The target was the Ig-like SoxY domain-containing protein from Pseudomonadota.

Target sequence: MREGRRVLLQRAVTLFAVPAAMLMGPKAALATPQGAADHLRKLEAGDAVPGRISIDMADIAENGNAVPITIRVDSPMTEADHVQAIHVVAEGNPSPGVASFLFNPSSGRAEVKFRVRLAQSQRIVAVARMNDGSLRSAAREVKVALGGCGG

Starting minibinder sequence: MEERKYNPVRVKNEQEDTPDANAFVTVFLPLDGKEYTVEKELEPDEEVILVVYKDKENEEPKPGTDPKDYKPFEQ

Computed backbone of the complex, before any changes:
């Protein structure tokens, strides 16, 4: 299965271009609002302004393993006014990224549902990127009675 | 016919550091004046494009992923 001889070297060289030791070494601990904000910034979704997007979920999640969340964006989904992306992060998860959804301007509804693992009580943040380049956000607190890892 | 009766949504489960943190995602894709619920389970770090399409006008629309020649979200 090994393709070959020099192929390993090429891949090593590619990985070599990366002394991203910071990305590798401390990968275990980004359960902070800063980590979530950094994640959003990498998605070009930083510094959003509140409004036009809402998060629907229970105030208290009895079990954090798979918490249902609905995100809605107030947009008619027309060529002139539509959402291009929704990005969701969980500020108290070890890896703050939860999910990203990309849309095109067809007549689809700007609404998504997903289930997320919540390790602890925390804030969930959702950001919508609108077709005019603006970023809109919503955040809400959720209390988690039994954390997503059982412990 | 490739008039593409589908409205794609690209979805990524970004929970890359949490094994077994699959995302069960639901999106709502319109086709021909009706709305279809499409569900997909994604493993951590998995990314897919979800669509609803039909091969013939009188067929019931069906879910699909990543049509081979469709590129709606070039980045």
């Amino acid at each position: 299965m090994r393709e070959g001889r020099r192929v390993l070297l090429q891949r090593a060289v590619t990985l070599f271009a990366v002394p991203a030791a910071m990305l590798m070494g401390p990968k275990a601990a980004l359960a902070t609002p800063q980590g979530a904000a950094d994640h959003l910034r990498k998605l070009e979704a930083g510094d959003a302004v509140p409004g036009r997007i809402s998060i629907d979920m229970a105030d208290i999640a009895e079990n954090g393993n798979a918490v249902p969340i609905t995100i809605r964006v107030d947009s008619p989904m027309t060529e002139a006014d539509h959402v291009q992306a929704i990005h969701v992060v969980a500020e108290g998860n070890p890896s703050p990224g939860v999910a990203s959804f990309l849309f095109n301007p067809s007549s689809g509804r700007a609404e998504v549902k997903f289930r997320v693992r919540l390790a602890q009580s925390q804030r969930i943040v959702a950001v919508a990127r609108m077709n005019d380049g603006s970023l809109r956000s919503a955040a809400r607190e959720v209390k988690v009675a039994l954390g997503g890892c059982g412990g | 016919m490739e008039e593409r009766k589908y409205n794609p949504v690209r979805v990524k489960n970004e929970q890359e550091d949490t094994p077994d943190a699959n995302a069960f995602v639901t999106v709502f894709l319109p086709l021909d004046g009706k709305e279809y619920t499409v569900e997909k389970e994604l493993e951590p770090d998995e990314e897919v494009i979800l669509v609803v399409y039909k091969d013939k006008e009188n067929e019931e629309p069906k879910p699909g992923t990543d049509p081979k020649d469709y590129k709606p979200f070039e980045q």

All structures and effects described here came from a structure prediction model, and no binding was measured.

The first mutant changed Pro8 to Tyr and Val9 to Trp in the binder's first strand. Pro8 had rested against target Asn104, and Val9 against target Phe101 and Phe103. The pair was predicted to diminish binding greatly, so the starting design remained the parent sequence. The binder shifted on the target: the Tyr8 backbone hydrogen-bonded to target Ser107, Trp9 lay against target Phe103 and Ser107, and binder Val27 lost target Phe101. Tryptophan may have been too bulky for the valine's place, although the two mutations were not tested separately.

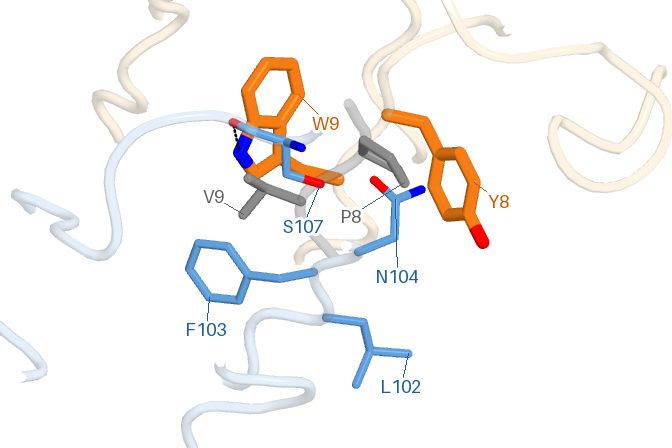
Pro8 to Tyr and Val9 to Trp, with old side chains in gray, new ones in orange, and target Leu102, Phe103, Asn104 and Ser107 in blue. These views use one predicted model apiece and draw its polar contacts as dashes; only those that persist from model to model count as bonds in the text.

In a binder loop, Phe73 to Thr replaced a ring that had touched target Leu102 and Phe103. The mutation was predicted to be harmless but offered no gain, and it was not kept. Thr73 made no lasting contact with the target, which suggested that the ring contributed little in this background.

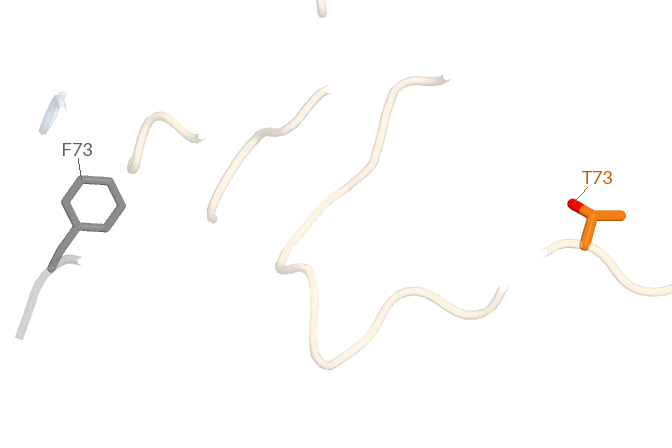
Phe73 to Thr, with no target residue near enough to be drawn.

The next mutant combined Asp17 to Trp, in a binder loop, with Glu35 to Asp, in the third strand. Asp17 had no steady partner, while Glu35 formed a salt bridge with target Arg109. Predicted binding was about the same, and the parent sequence stayed. Asp35 preserved the bridge, Trp17 reached target Pro94 and Arg117, and binder Gln15 picked up target Arg115 and Val116. Binder Val27 came away from target Phe101, perhaps offsetting these additions.

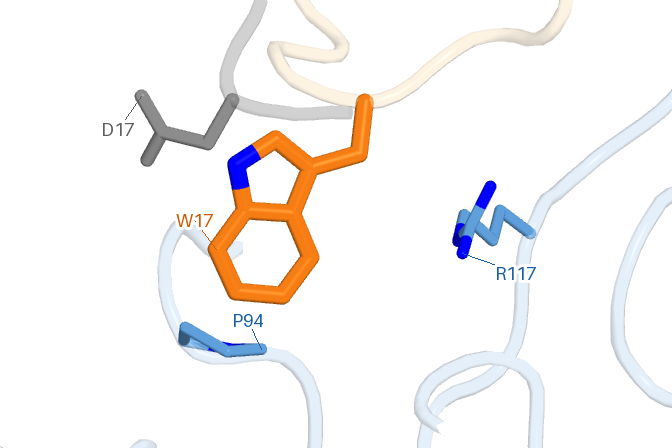
Asp17 to Trp, shown with target Pro94 and Arg117.

Ala23 to Leu enlarged a residue in the binder's second strand that had only grazed target Arg115. This was predicted to boost binding, and the mutant became the parent sequence. Leu23 settled against target Ala99, Phe114 and Val116, probably covering a hydrophobic patch that a methyl group could not reach. The backbone of binder Asp20 also gained a hydrogen bond to target Arg117. These gains apparently outweighed the loss of the contacts from binder Pro8 and Gln15 to target Asn104 and Val98, and of the hydrogen bond from binder Glu14 to target His39.

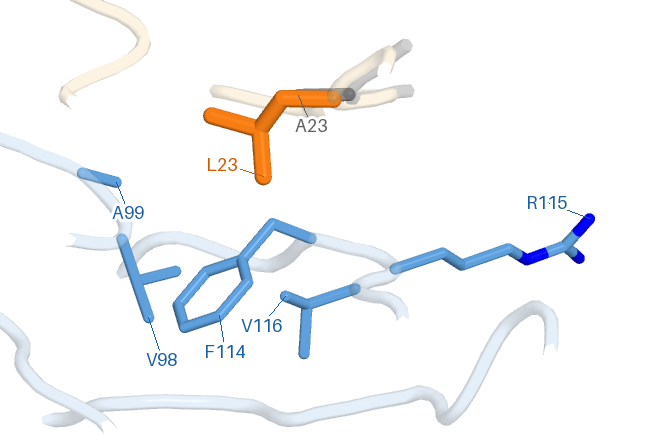
Ala23 to Leu among target Val98, Ala99, Phe114, Arg115 and Val116.

Two binder loop mutations followed, Asp17 to Gly and Asp20 to Asn. Only Asp20 had engaged the target, through its backbone bond to Arg117. By the model, the mutant was about as likely to bind as the parent sequence, and it was set aside. Neither new residue held a steady contact, so both negative charges and the backbone bond appeared dispensable.

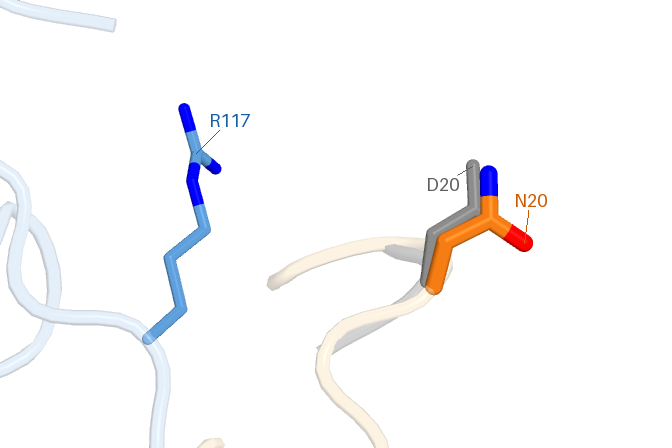
Asp20 to Asn beside target Arg117.

In the same loop, Thr18 to Asp put a charge on a binder residue that had brushed target Ser95. The mutation was predicted to be neutral, leaving the parent sequence in place. Asp18 formed a salt bridge with target Arg117, and binder Gln15 regained target Val98, but binder Asp20 lost its bond to that arginine. One polar interaction may simply have replaced another.

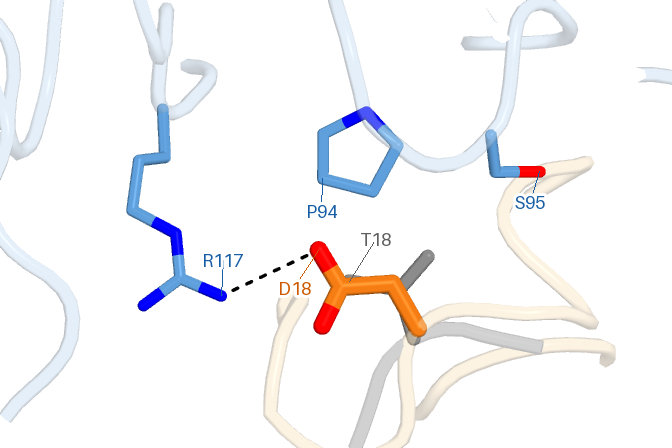
Thr18 to Asp with target Pro94, Ser95 and Arg117.

Pro30 to Gln altered the binder's second strand where it lay against target Ser107 and Gly108. The model predicted little change in binding, and the mutation was not adopted. Unlike proline, glutamine has a backbone NH to donate, and Gln30 made a backbone hydrogen bond with target Ser107 while still touching Gly108. Binder Phe28 also paired with the backbone of target Arg109. The longer pairing did not seem sufficient for a gain.

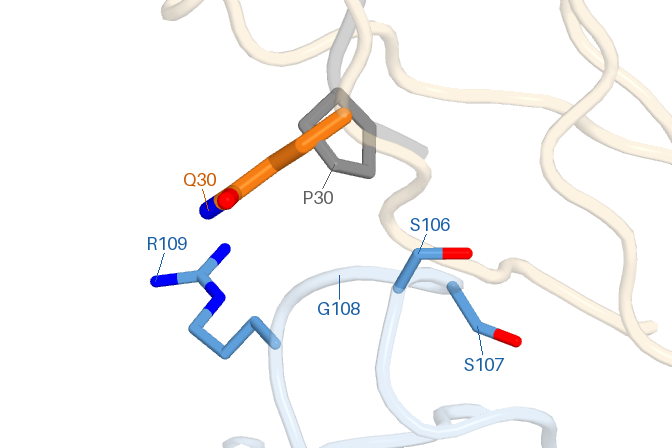
Pro30 to Gln next to target Ser106, Ser107, Gly108 and Arg109.

Also in the second strand, Phe24 to Leu changed a binder residue that both paired with the backbone of target Arg115 and leaned on that residue. It was predicted to be harmless, though not helpful enough to keep. Leu24 reproduced both interactions, implying that an aromatic ring was not required here.

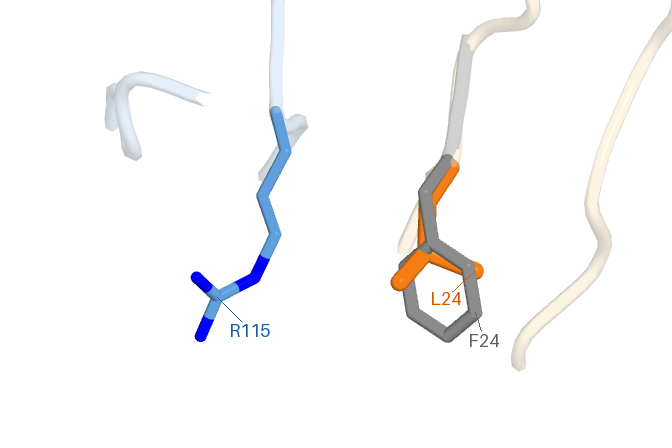
Phe24 to Leu alongside target Arg115.

Asn13 to Tyr placed a ring at a first-strand binder position that had only lightly touched target Val98. By the model, this mutant was less likely to bind, and it was dropped. Tyr13 merely skimmed target Val98, Ala99 and Arg115. Its neighbor Glu14 lost close contact with target Ala99 and Ser100, although Glu14 and Gln15 gained hydrogen bonds to target His39 and Arg117, respectively. The ring probably disturbed the adjoining loop without finding a snug site of its own.

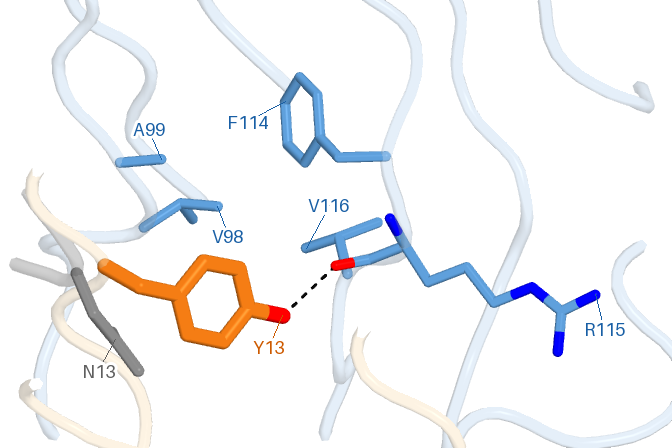
Asn13 to Tyr with target Val98, Ala99, Phe114, Arg115 and Val116.

Asp20 to Glu lengthened the binder loop residue whose backbone bonded to target Arg117. Predicted binding hardly moved, and the parent sequence was retained. Glu20 kept only a glancing contact with the arginine, again suggesting that this bond mattered little.

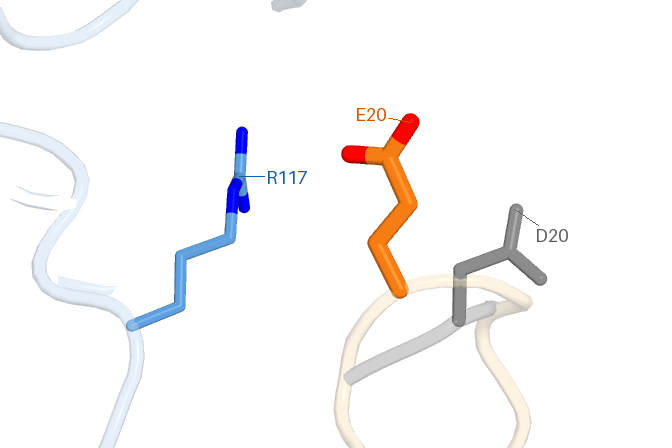
Asp20 to Glu near target Arg117.

The binder's first strand then received Asn7 to His and Lys12 to Arg. Asn7 had touched and hydrogen-bonded to target Ser106, and Lys12 had paired with the backbone of target Ser100. Together they were predicted to be neutral, and neither was carried forward. His7 bonded to both the side chain and backbone of target Ser106, and Arg12 kept the strand pairing, so each largely took over the old role. New hydrogen bonds from binder Glu14 and Glu16 to target His39 and Ser95 brought no evident benefit.

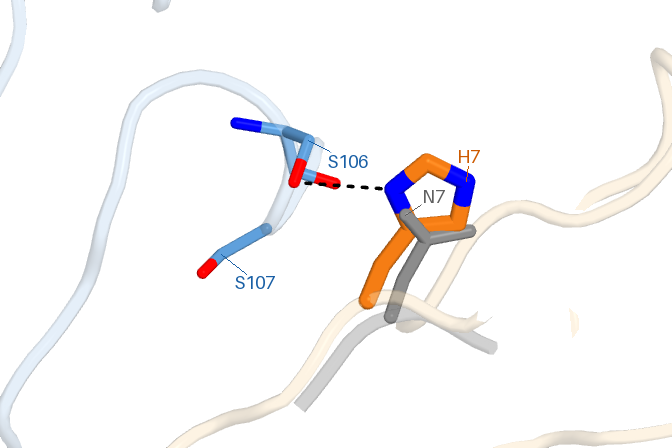
Asn7 to His with target Ser106 and Ser107.

Another mutant joined Thr18 to Asp with Pro30 to Ile. In the parent sequence, Thr18 grazed target Ser95, and Pro30 sat against target Ser107 and Gly108. The combination was predicted to be helpful, and both mutations entered the parent sequence. Asp18 had no steady contact in this structure. Ile30 touched target Gly108 and paired with the backbone of target Ser107, while binder Phe28 paired with target Arg109. Since Asp18 alone had been neutral, Ile30 probably made the difference, by itself or together with Asp18. Gln30 had produced the same backbone bonds without a gain, so isoleucine's strong preference for strands may have mattered.

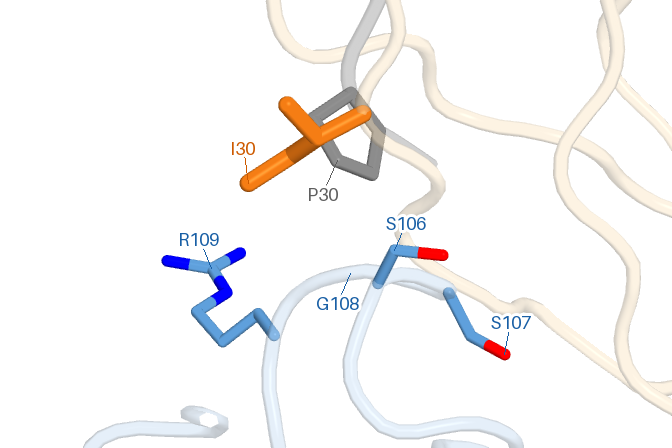
Pro30 to Ile beside target Ser106, Ser107, Gly108 and Arg109.

Asn7 to Ser shortened a first-strand binder residue that by then touched target Ser106 and Ser107 and hydrogen-bonded to the former. The model rated the mutant more likely to bind, and it became the parent sequence. Ser7 bonded to the backbones of both target serines, and binder Pro8 moved against target Ser106, though binder Ile30 lost its backbone bond. A small hydroxyl side chain may have fitted this target loop more closely than asparagine or histidine.

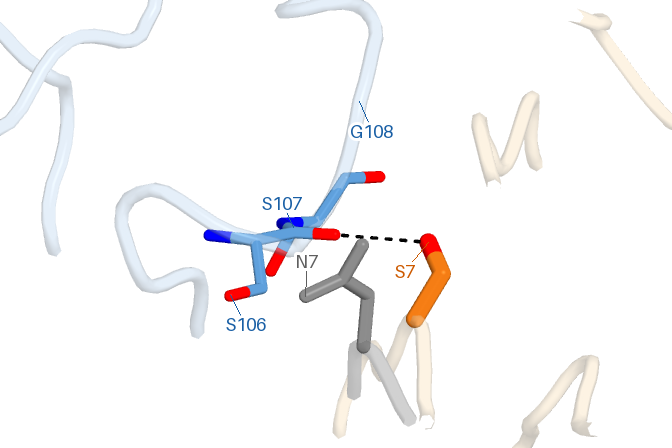
Asn7 to Ser with target Ser106, Ser107 and Gly108.

Pro8 to Gly, in the first strand, was tested with Phe73 to Leu, in a loop. Binder Pro8 had touched target Ser106 and bonded through its backbone to Ser107, while binder Phe73 covered target Leu102, Phe103 and Asn104. The pair was predicted to diminish binding and was discarded. Gly8 kept only the backbone bond, and Leu73 scarcely reached the target. Threonine at position 73 had been tolerated earlier, which pointed toward the flexibility of glycine as a cause, but that comparison involved a different parent sequence.

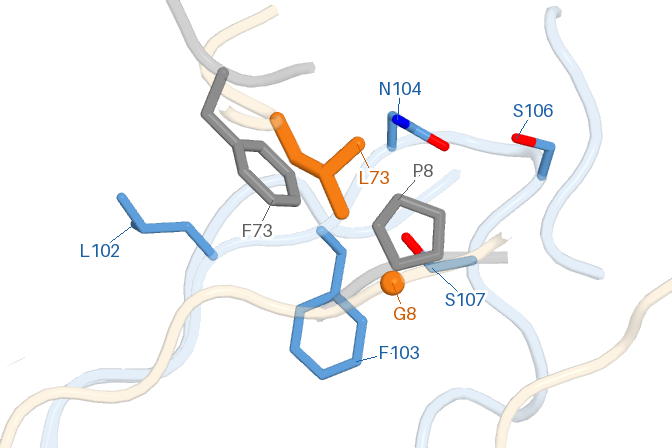
Pro8 to Gly and Phe73 to Leu, with target Leu102, Phe103, Asn104, Ser106 and Ser107.

Arg10 to Lys and Phe24 to Leu changed the binder's first and second strands. Arg10 had lain against target Leu102 and Phe24 against target Arg115, each with backbone pairing as well. No real change in binding was predicted, and the parent sequence stood. Lys10 behaved like the arginine, while Leu24 retained just its backbone bond. The main chain seemed to matter more than the side chain at these positions.

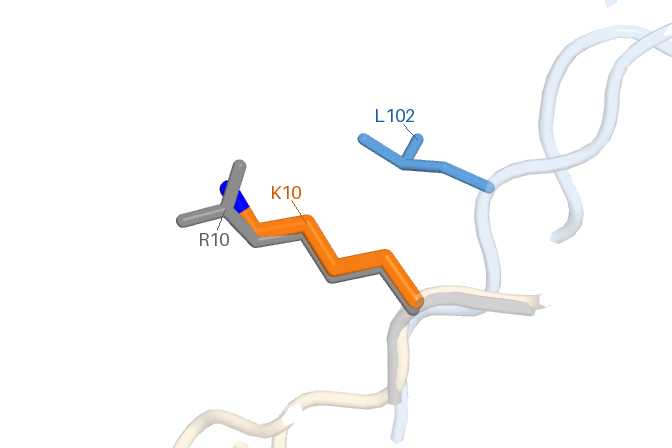
Arg10 to Lys next to target Leu102.

Phe28 to Val shrank a second-strand binder residue that had spanned target Arg109, Glu111 and Lys113 and paired with the Arg109 backbone. The mutation was predicted to be harmful and was not kept. Val28 touched only target Arg109 and lost the pairing, while binder Val27 moved from target Phe101 to Val112. New contacts at binder Ile30 did not compensate. Valine was probably too short to cover the long target side chains that the ring had lain across.

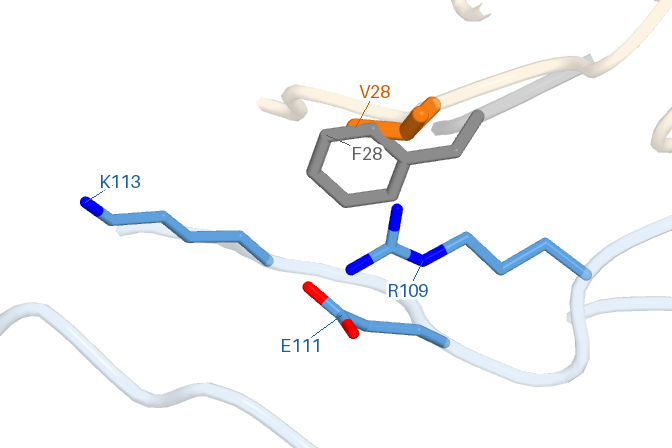
Phe28 to Val with target Arg109, Glu111 and Lys113.

In the binder's first strand, Tyr6 to Asn replaced a residue in only faint contact with target Ser106. By the model, binding became less likely, so Tyr6 stayed. Asn6 made the same faint contact, and binder Pro8 slipped off target Ser106. The contacts at position 6 did not explain the result; the tyrosine may have helped position the strand within the binder.

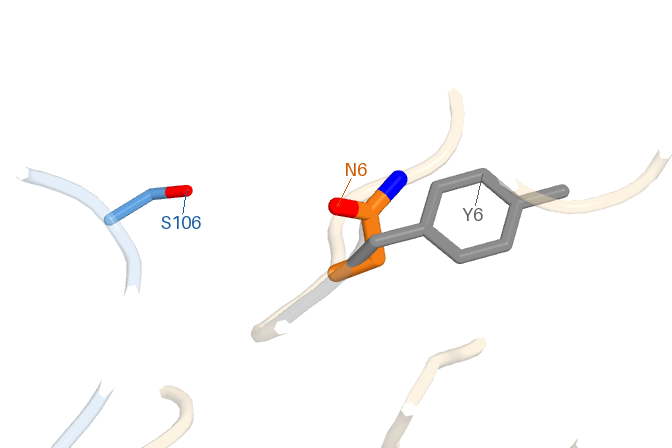
Tyr6 to Asn near target Ser106.

Ser7 to Gly was combined with Asn22 to Glu. Binder Ser7 had bonded to the backbones of target Ser106 and Ser107, whereas Asn22, in the binder's loop, just brushed target Arg115. Diminished binding was predicted, and the parent sequence was unchanged. Gly7 lost those hydrogen bonds, and Glu22 formed no salt bridge with the arginine. Binder Pro8, Leu23 and Phe73 also lost touch with target Ser106, Val116 and Asn104, respectively. Removal of the hydroxyl was a plausible cause, though Glu22 could have contributed.

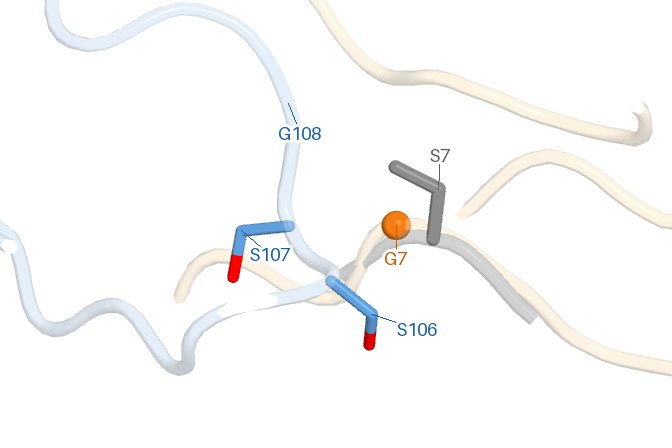
Ser7 to Gly beside target Ser106, Ser107 and Gly108.

Phe28 to Tyr and Phe73 to Leu altered two binder rings, the first lying across target Arg109, Glu111 and Lys113 and the second on target Leu102, Phe103 and Asn104. The model predicted the pair to be harmful, and it was rejected. Tyr28 preserved the old contacts, but Leu73 had no steady partner and binder Val9 lost target Phe101. Poorer hydrophobic cover may have been responsible. Both mutants containing Leu73 fared worse, yet neither isolated it, and Thr73 had been harmless in the starting design.

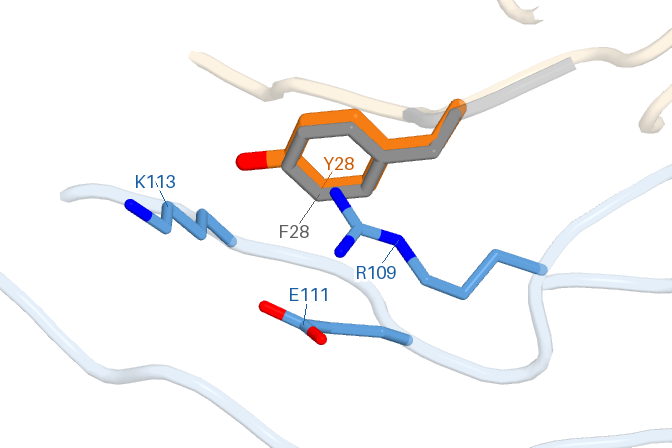
Phe28 to Tyr with target Arg109, Glu111 and Lys113.

The best design overall carried Asn7 to Ser, Thr18 to Asp, Ala23 to Leu and Pro30 to Ile. By the model, it was far more likely to bind than the starting design, and its interface was predicted with confidence.

Final sequence: MEERKYSPVRVKNEQEDDPDANLFVTVFLILDGKEYTVEKELEPDEEVILVVYKDKENEEPKPGTDPKDYKPFEQ

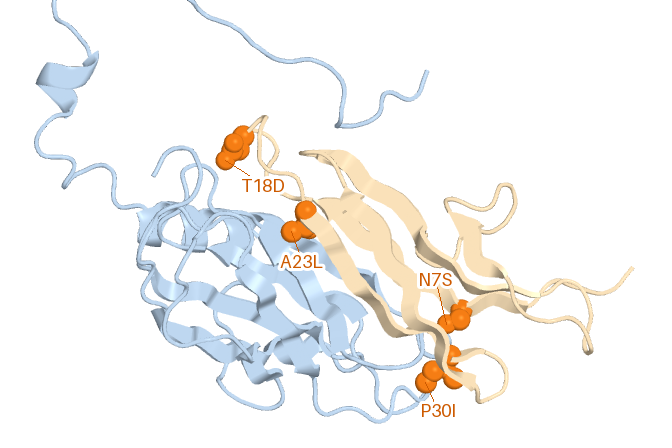
The whole final complex, with the target in pale blue, the binder in pale orange and the side chains that differ from the start as orange spheres.

The predictions favored a binder that paired two strands with the target's backbone. Binder positions 10 and 12, followed by loop residue Glu14, paired with target Leu102, Ser100 and Val98, while positions 24, 26 and 28 paired with target Arg115, Lys113 and Arg109. Hydrophobic side chains completed this core: binder Val9, Val11, Val25 and Val27 gathered around target Phe101, and leucine at position 23 reached target Ala99, Phe114 and Val116. Around the target loop from Ser106 to Arg109, the model preferred a small hydrogen-bonding serine at binder position 7, a broad ring at 28 and, in the company of Asp18, isoleucine at 30.

Charge appeared less decisive. The final model had salt bridges from binder Glu16, Asp18 and Glu35 to target Lys42, Arg117 and Arg109, but adding Asp18 alone was neutral, and the substitutions tried at binder positions 10, 12, 17, 20, 24 and 35 were tolerated. The predictions argued against tyrosine at 13, valine at 28 and asparagine in place of Tyr6. On the less certain evidence of paired mutations, they also disfavored glycine at 7 or 8, leucine at 73 and, most strongly, large aromatic residues at 8 and 9 together.